# Mutating a helical minibinder against glutamyl-tRNA amidotransferase

Target, a bacterial glutamyl-tRNA amidotransferase sequence that may represent a single domain: MGDTLKQRIQEDTATAMRAKDKRRLGVLRLVGAAIKQREIDTRVALDDDGSIAVLEKMQKQRRDSQDQFEKGGRPDLAEQEAFEIAVIADYLPTPFTPAEIDTLLGEAIAESGATSLKDMGKVMSLLKLRLQGRAEMGAVSAKVKEKLSKTG

Starting binder, 83 residues: SLADLFSEEGRVNPILARHIARHVKREALMEGEDSPEILRALQAFLEKDPESSAAAAAFLERIFERGGPRVRELLREAAEEAR

Folding the sequences together gives this model.
Amino acid sequence: MGDTLKQRIQEDTATAMRAKDKRRLGVLRLVGAAIKQREIDTRVALDDDGSIAVLEKMQKQRRDSQDQFEKGGRPDLAEQEAFEIAVIADYLPTPFTPAEIDTLLGEAIAESGATSLKDMGKVMSLLKLRLQGRAEMGAVSAKVKEKLSKTG
Amino acid sequence: SLADLFSEEGRVNPILARHIARHVKREALMEGEDSPEILRALQAFLEKDPESSAAAAAFLERIFERGGPRVRELLREAAEEAR
Repeated sequence: MGDTLKQRIQEDTATAMRAKDKRRLGVLRLVGAAIKQREIDTRVALDDDGSIAVLEKMQKQRRDSQDQFEKGGRPDLAEQEAFEIAVIADYLPTPFTPAEIDTLLGEAIAESGATSLKDMGKVMSLLKLRLQGRAEMGAVSAKVKEKLSKTG
Repeated sequence: SLADLFSEEGRVNPILARHIARHVKREALMEGEDSPEILRALQAFLEKDPESSAAAAAFLERIFERGGPRVRELLREAAEEAR
């Protein structure tokens, strides 16, 4: 079976090499190296969930750098971060749809008993667990803040 | 010299250092040339946020000293782009 996330990344790396897509190839090789290093450090071959965790960490670091480069007046450096974020996104699980996010957001607010912005942390903690890298947390945070501002 | 990698005080922003280290690692992997030691050191640095500008600068200096001519060239290129 050639359908694991690691195998897909390996196949796409070879495809990028044959297509001479150097920019994408560079990112895919960084991904492969990061997965391999995690397997060495843990002494366990990663399954898809483990590979996804590596990818999520890689994206978070790049989003943080992107934000800092933009704030520092370096959109040229931020563009490289954005490119790598986009390549990595191809290998993360399917994002929740806006409707699914709205449903999960409503459930988290209801379950937490949140009524105001002071409850934001409770709601975000529940959502982080449920969304697990299938939603952009900055956009989710803004939406929660909007809803809690209207109720309080 | 290494002045282009550091500020006048021999410091570099930890975020910029991560960008530089990632650039060097990405290009080294494309070329298949650098030692496993250098590649492992770069990955270990990228796995953790640097604690300070001084720690980030010290790391890049060590990579510059221990790396071959290509690693040094990549470090200079990244520092030049970042200026």

The site on the target was largely helical. Its nonpolar surfaces lay around Gly26 and Leu30 and around Phe69 and Leu77, among charged residues such as Arg38, Lys57, Arg62, Glu81 and Glu84. Helix 1 of the starting binder made most of the contacts, with others coming from helices 2 and 4.

All structures and changes in binding described here were computed from a model of the interface, and none was measured. Each step mutated the best design so far, called the parent, and was compared with it.

## Step 1: Met30Lys/Leu46Ser

Met30Lys/Leu46Ser scored far below the starting design, which remained the parent. Binder Met30 had rested against target Lys22, Leu25 and Gly26, and the backbones of Met30 and Leu46 had hydrogen-bonded to target Arg29 and Gln61, respectively. The variant could not be placed reliably on the target. A lysine may have been repelled by that basic neighborhood, or serine may have weakened helix 2.

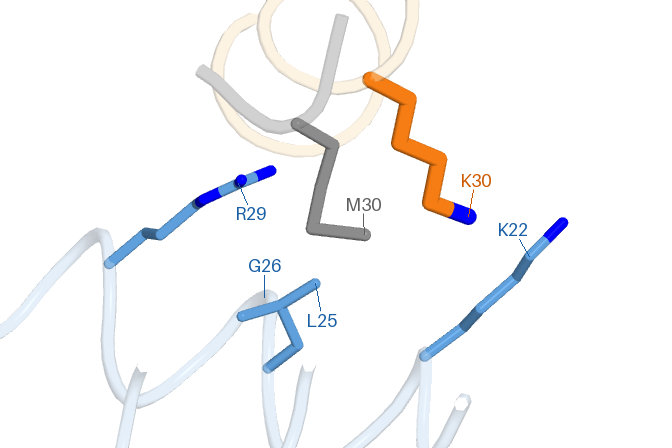
Met30Lys is shown with the old side chain in gray, the new one in orange, and target Lys22, Leu25, Gly26 and Arg29 in blue. The close-ups each come from a single predicted structure, whose polar contacts are dashed; only those that persist from model to model count as bonds in the text.

## Step 2: Arg26Asp/Gln43Val

Arg26Asp/Gln43Val was predicted to be severely damaging and was discarded. Binder Arg26 had lain across target Gly26 and Leu30 and formed a salt bridge with target Glu84, while binder Gln43 had touched target Ala34 and Gln37. No dependable arrangement of the complex emerged. Aspartate would shorten the packing surface and set a negative charge near Glu84, a plausible cause, although valine may have contributed.

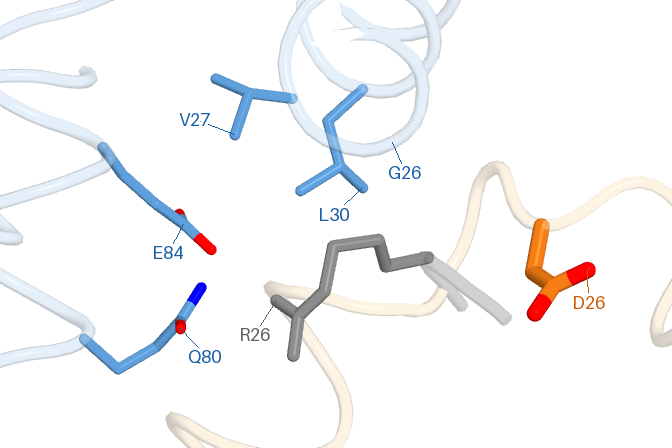
Arg26Asp, with the variant overlaid on the parent's pose, is shown near target Gly26, Leu30 and Glu84.

## Step 3: His19Asn/Leu46Lys

With His19Asn/Leu46Lys, the design scored far below the parent and was dropped. Binder His19 had contacted target Phe69 and Leu77, and the variant's position was too uncertain to assign new contacts. Asparagine may have covered this nonpolar patch less well than a ring. However, binder Leu46 was also replaced in step 1, so its loss could have contributed to both results.

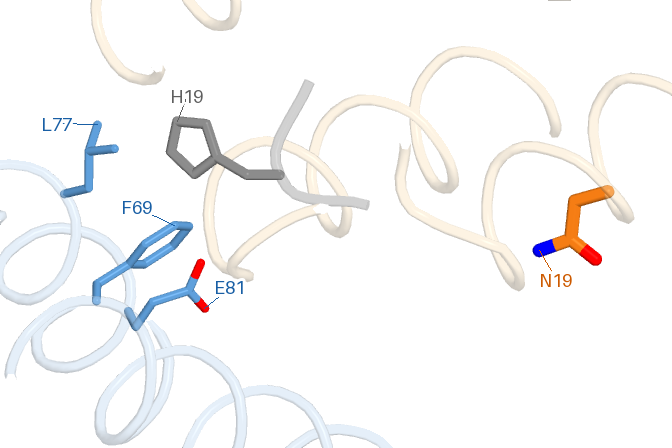
His19Asn, with the variant overlaid on the parent's pose, is shown beside target Phe69, Leu77 and Glu81.

## Step 4: Ile15His/Ala82Tyr

Ile15His/Ala82Tyr was predicted to be tolerated, but offered no gain and was not kept. Binder His15 retained isoleucine's contacts with target Ser65, Gln68 and Phe69, reached Asp64 and hydrogen-bonded to Ser65. Binder Tyr82 lay against target Arg74 and Leu77, but the backbone hydrogen bonds from binder positions 81 and 82 to Arg74 disappeared. The gains and losses may have cancelled.

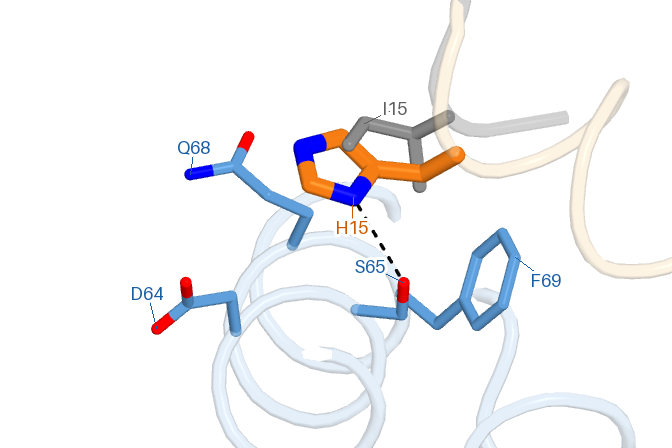
Ile15His is shown among target Asp64, Ser65, Gln68 and Phe69.

## Step 5: Lys25Leu

Lys25Leu scored above the parent and was carried forward. Both side chains packed against target Leu30, so the partner stayed the same while the chemistry changed. Lysine offers a flexible chain ending in a charge that prefers water, whereas leucine is nonpolar and favors a helix. It probably made the better match for the target's leucine.

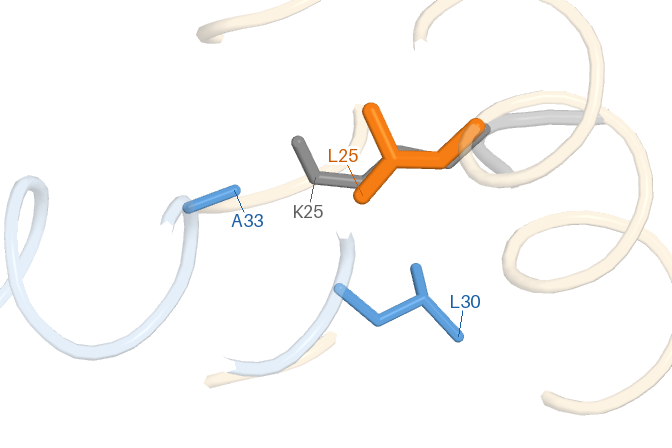
Lys25Leu is shown beside target Leu30 and Ala33.

## Step 6: Glu81Pro

The binder mutation Glu81Pro was predicted to be damaging and was rejected. In the parent, this glutamate touched target Leu77 and its backbone hydrogen-bonded to target Arg74. Proline made no persistent contact, and the bond from binder Ala82 to Arg74 was also lost. Because proline constrains the backbone and lacks an amide hydrogen, it probably distorted the end of helix 4.

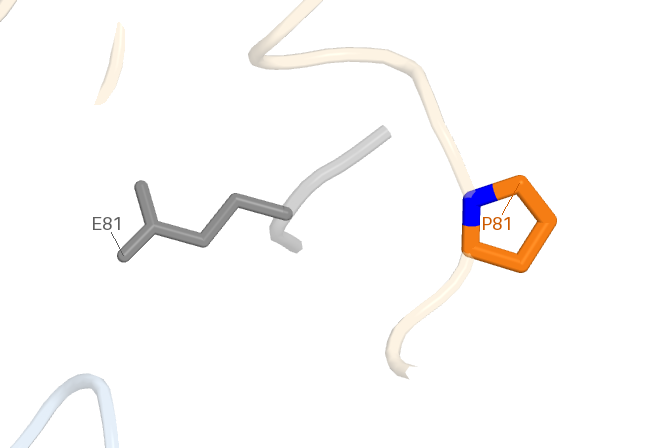
Glu81Pro is shown with the parent overlaid on the new pose and no target residue near enough to draw.

## Step 7: His23Lys

His23Lys scored about level with the parent, which was retained. Neither residue made a lasting contact with the target. Although position 23 belonged to the main binding helix, it appeared to contribute little to the interface.

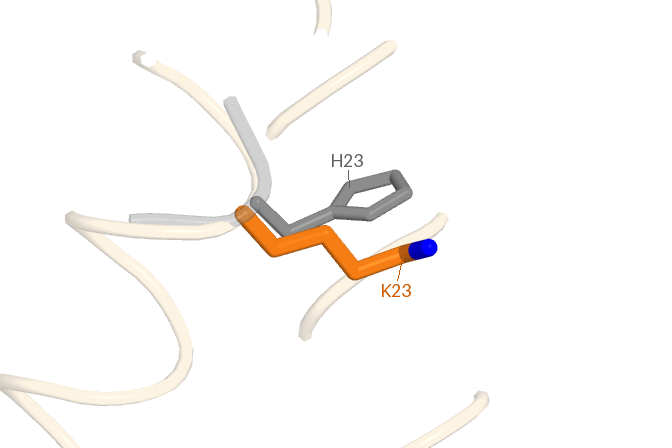
His23Lys is shown with no target residue within drawing range.

## Step 8: Arg18Gln/His19Tyr

Arg18Gln/His19Tyr was predicted to be advantageous, and the variant became the parent. Binder Gln18 packed against target Gln61, which arginine had only grazed. Binder Tyr19 kept histidine's contact with target Phe69 but not with Leu77.

Neighboring contacts shifted too. Binder Asn13 and Arg22 gained hydrogen bonds to target Gln68 and Ser65, respectively, and binder Ile15 exchanged target Phe69 for Asp64. Binder Arg22 left target Leu30, and binder Ala82 lost its bond to target Arg74. Helix 1 may have settled into a better fit, but neither mutation could be credited alone.

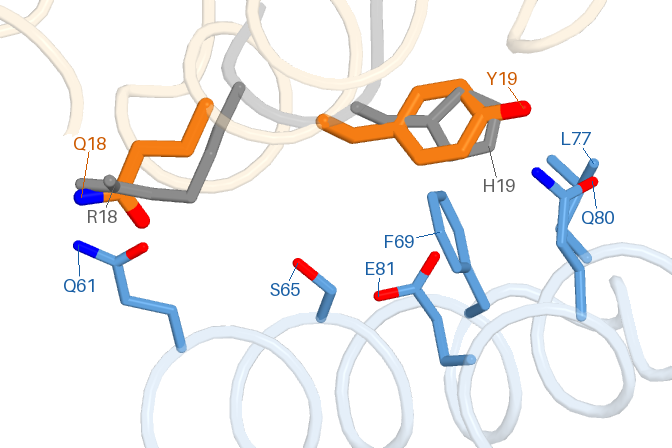
Arg18Gln and His19Tyr are shown with target Gln61, Ser65, Phe69, Leu77 and Glu81.

## Step 9: Arg40Asn

Arg40Asn was predicted to be neutral and was not adopted. Before and after, this helix 2 position only brushed target Gln37, so shortening the side chain and removing its charge probably had little to disturb.

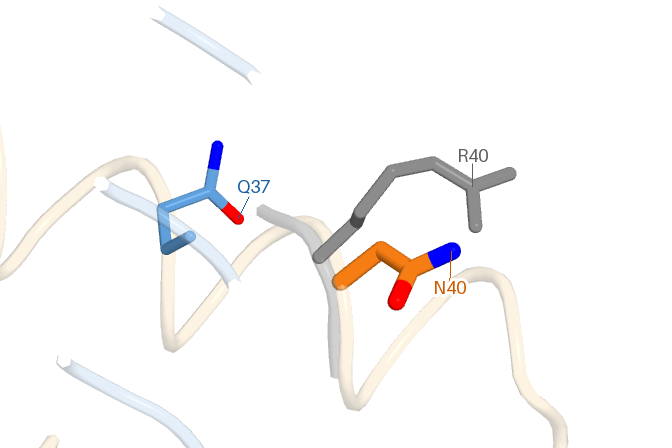
Arg40Asn is shown near target Gln37.

## Step 10: Gln43Ser/Ala82Leu

The Gln43Ser/Ala82Leu variant scored above the parent and replaced it. Binder Ser43 kept glutamine's contact with target Gln37 but gave up Ala33 and Ala34. Binder Ala82 had scarcely reached target Arg74 and Leu77, whereas Leu82 packed against target Phe69. Binder Tyr19 also gained a contact with target Glu81. Added nonpolar coverage of Phe69 was a reasonable explanation, although the serine's effect was not separated from it.

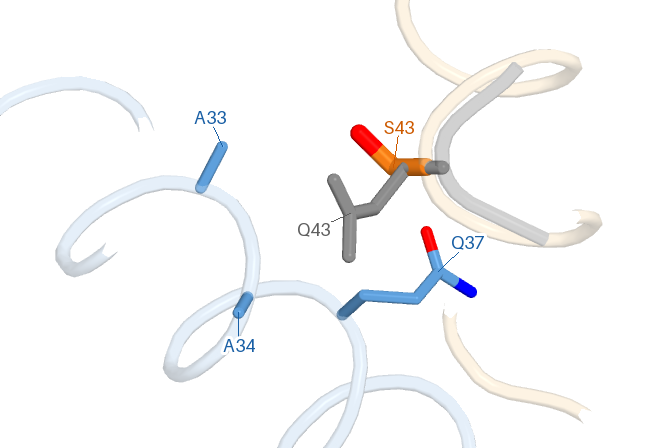
Gln43Ser is shown beside target Ala33, Ala34 and Gln37.

## Step 11: Glu81Asp

Glu81Asp in the binder was predicted to be tolerated, leaving the parent in place. The shorter side chain lost target Leu77 but preserved the backbone hydrogen bond to target Arg74. Elsewhere, binder Arg40 met target Ile40, and binder Tyr19 lost target Glu81. The contrast with proline suggested that backbone geometry mattered more here than side-chain length.

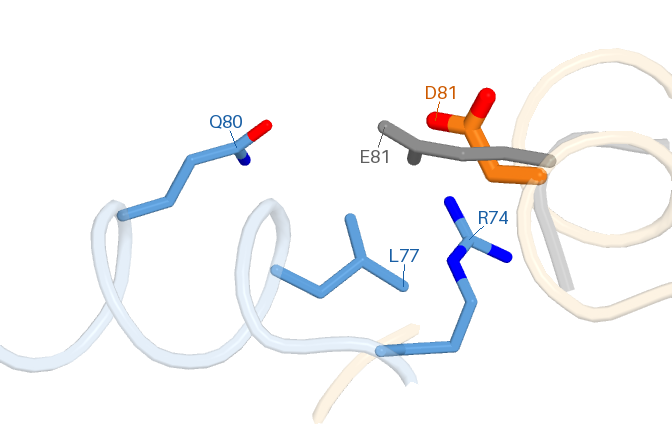
Binder Glu81Asp is shown with target Arg74, Leu77 and Gln80.

## Step 12: Arg22Met/Glu47Lys

Arg22Met/Glu47Lys scored far below the parent and was discarded. Binder Met22 still packed against target Arg62 and removed a close pairing of positive charges, but it could not form arginine's salt bridge with target Glu81. Binder Glu47 had contacted target Gln37 and formed a salt bridge with target Arg38. Lys47 found no steady partner, even with target Asp41 nearby. The lost salt bridges probably outweighed any relief from repulsion, though each mutation's share was unknown.

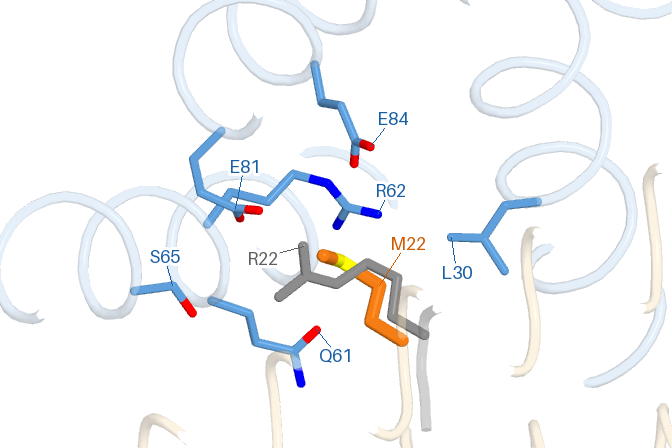
Arg22Met is shown among target Leu30, Arg62, Ser65, Glu81 and Glu84.

## Step 13: Asp49Ile

Asp49Ile scored about the same as the parent and was not kept. This loop residue traded a salt bridge with target Lys57 for a glancing contact with target Gln61, while binder Gln18 gained a hydrogen bond to the Gln61 backbone. Either that bond compensated or the bridge was worth little, as is common for ion pairs exposed to water.

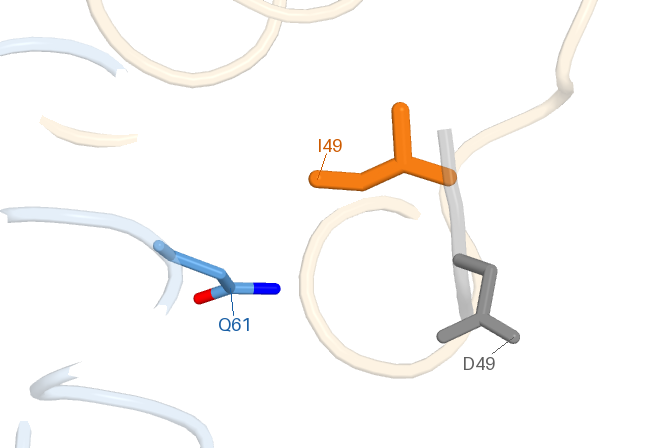
Asp49Ile is shown near target Gln61, with the parent overlaid on the new pose.

## Step 14: Leu16Gln/Ala44Gln

Leu16Gln/Ala44Gln was predicted to be tolerated, and the parent stood. Binder Leu16 had packed against target Phe69, while Gln16 only skimmed target Gln68. Binder Gln44 met target Gln37 more fully than alanine had. Binder Asn13 lost its bond to target Gln68, and binder Tyr19 its contact with target Glu81. The contacts did not clearly explain why these losses cost so little.

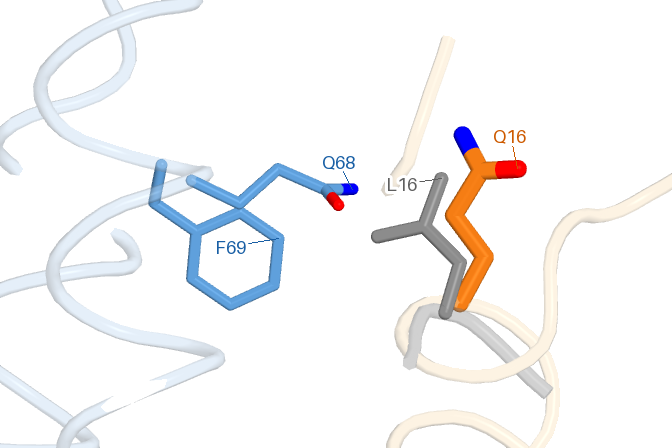
Leu16Gln is shown beside target Gln68 and Phe69.

## Step 15: Asp49Gln/Glu81Ser

Asp49Gln/Glu81Ser scored on a par with the parent and was set aside. Binder position 49 again lost its salt bridge with target Lys57, which this time paired with binder Glu47. Binder Ser81 lost target Leu77 but held the backbone bond to target Arg74, suggesting that this position did not need a negative charge.

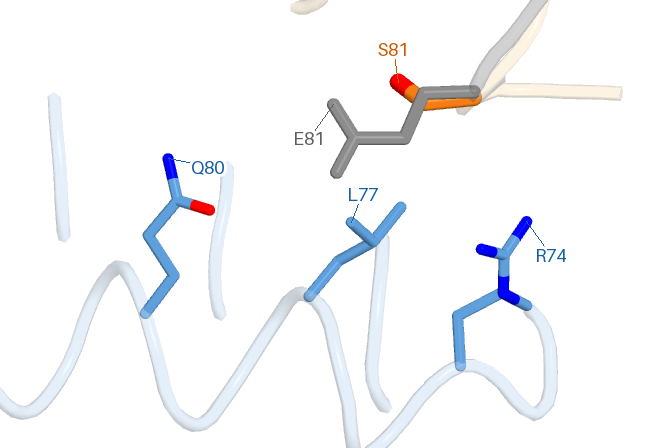
Binder Glu81Ser is shown with target Arg74, Leu77 and Gln80.

## Step 16: Ile15Thr/Glu47Asp

The prediction for Ile15Thr/Glu47Asp was neutral, so neither mutation was carried forward. Binder Thr15, branched like isoleucine, kept the contacts with target Asp64, Ser65 and Gln68 and added a hydrogen bond to Gln68. Binder Asp47 lost target Gln37 but retained the salt bridge with target Arg38, still close to target Asp41. Both replacements apparently preserved the interactions that mattered.

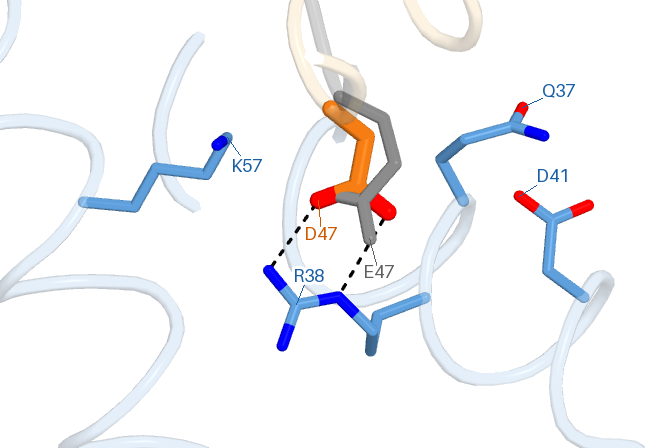
Glu47Asp is shown among target Gln37, Arg38, Asp41 and Lys57.

## Step 17: Tyr19Phe/Arg22Glu

Tyr19Phe/Arg22Glu scored below the parent and was rejected. Binder Phe19, lacking the hydroxyl, stayed against target Phe69 but lost target Glu81. Binder Glu22 reversed arginine's relationships, forming a salt bridge with target Arg62 while placing a like charge near target Glu81. The Tyr19 contact with that glutamate had vanished without penalty in steps 11, 14 and 15, so the charge reversal was the likelier cause, although it was not tested alone.

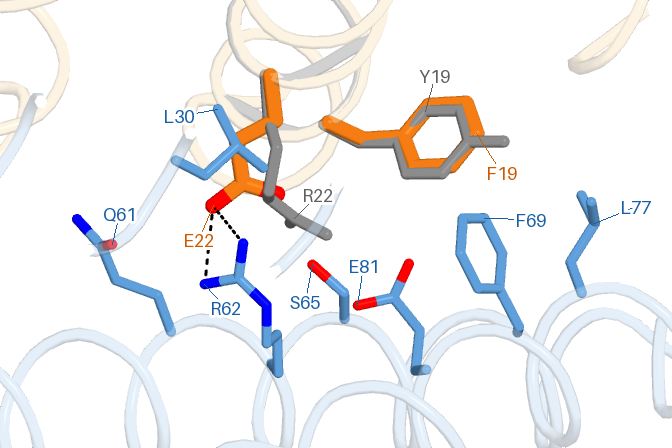
Tyr19Phe and Arg22Glu are shown with target Arg62, Ser65, Phe69 and Glu81.

## Step 18: Ala44Gln/Glu47Asp

Ala44Gln/Glu47Asp was predicted to be tolerated but did not displace the parent. As before, binder Gln44 lay against target Gln37, while binder Asp47 left Gln37 and stayed paired with target Arg38. Each mutation had now been neutral in two different combinations.

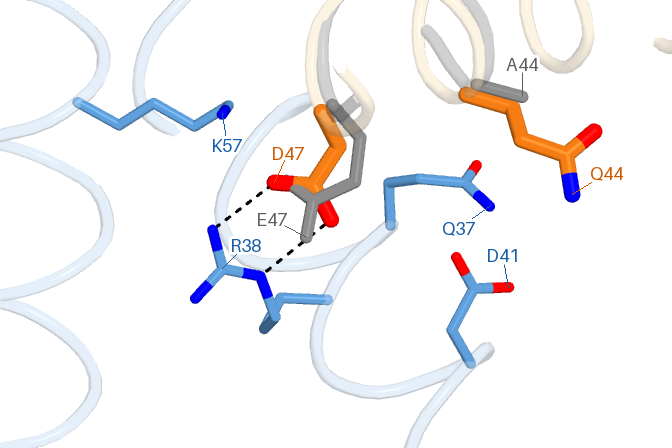
Ala44Gln and Glu47Asp are shown with target Gln37, Arg38, Asp41 and Lys57.

## Step 19: Ala44Met

Ala44Met scored roughly level with the parent and was not adopted. Despite its length, methionine made only the marginal contact with target Gln37 that alanine had made. The added bulk apparently found no useful surface to cover.

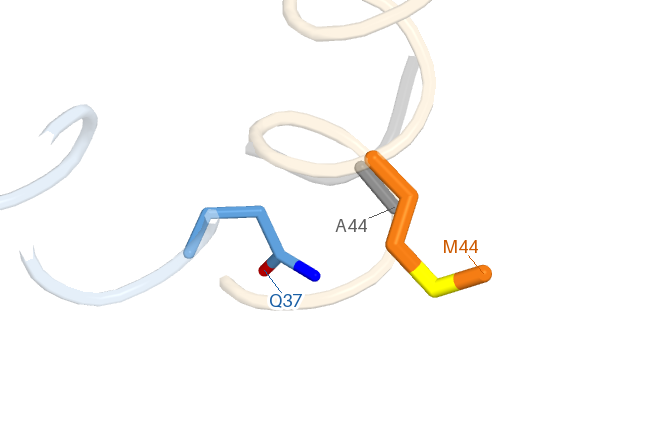
Ala44Met is shown near target Gln37.

## The resulting design and the target's preferences

The best design arose in step 10 and carried Arg18Gln/His19Tyr/Lys25Leu/Gln43Ser/Ala82Leu. It scored far above the start in predicted binding, and its interface was modelled with confidence.

Final binder: SLADLFSEEGRVNPILAQYIARHVLREALMEGEDSPEILRALSAFLEKDPESSAAAAAFLERIFERGGPRVRELLREAAEELR

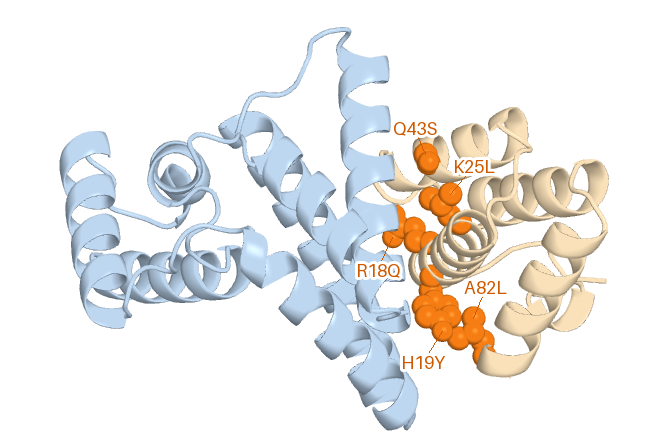
The final complex is shown with the target in pale blue, the binder in pale orange and the side chains that differ from the start as orange spheres.

The predictions favored an interface carried by helix 1, with nonpolar side chains over the target's nonpolar patches. Binder Leu25 and Leu29 covered target Leu30, with binder Met30 beside target Leu25 and Gly26. Binder Leu16, Tyr19 and, from helix 4, Leu82 gathered around target Phe69. Neutral polar residues at binder positions 18 and 43 suited target Gln61 and Gln37. Of the retained mutations, only Lys25Leu was shown to help by itself.

The favored charges were arginine at binder positions 22 and 26, facing target Glu81 and Glu84, and either acidic residue at position 47, facing target Arg38. Binder positions 15, 16, 23, 40, 44 and 49 accepted the replacements tried, as did position 81 while its backbone still reached target Arg74.

The predictions argued against proline at binder position 81. On the less direct evidence of paired mutations, they also disfavored removing or reversing the charges at 22, 26 and 47, placing lysine at 30, exchanging the ring at 19 for asparagine, and replacing Leu46 with a polar or charged residue.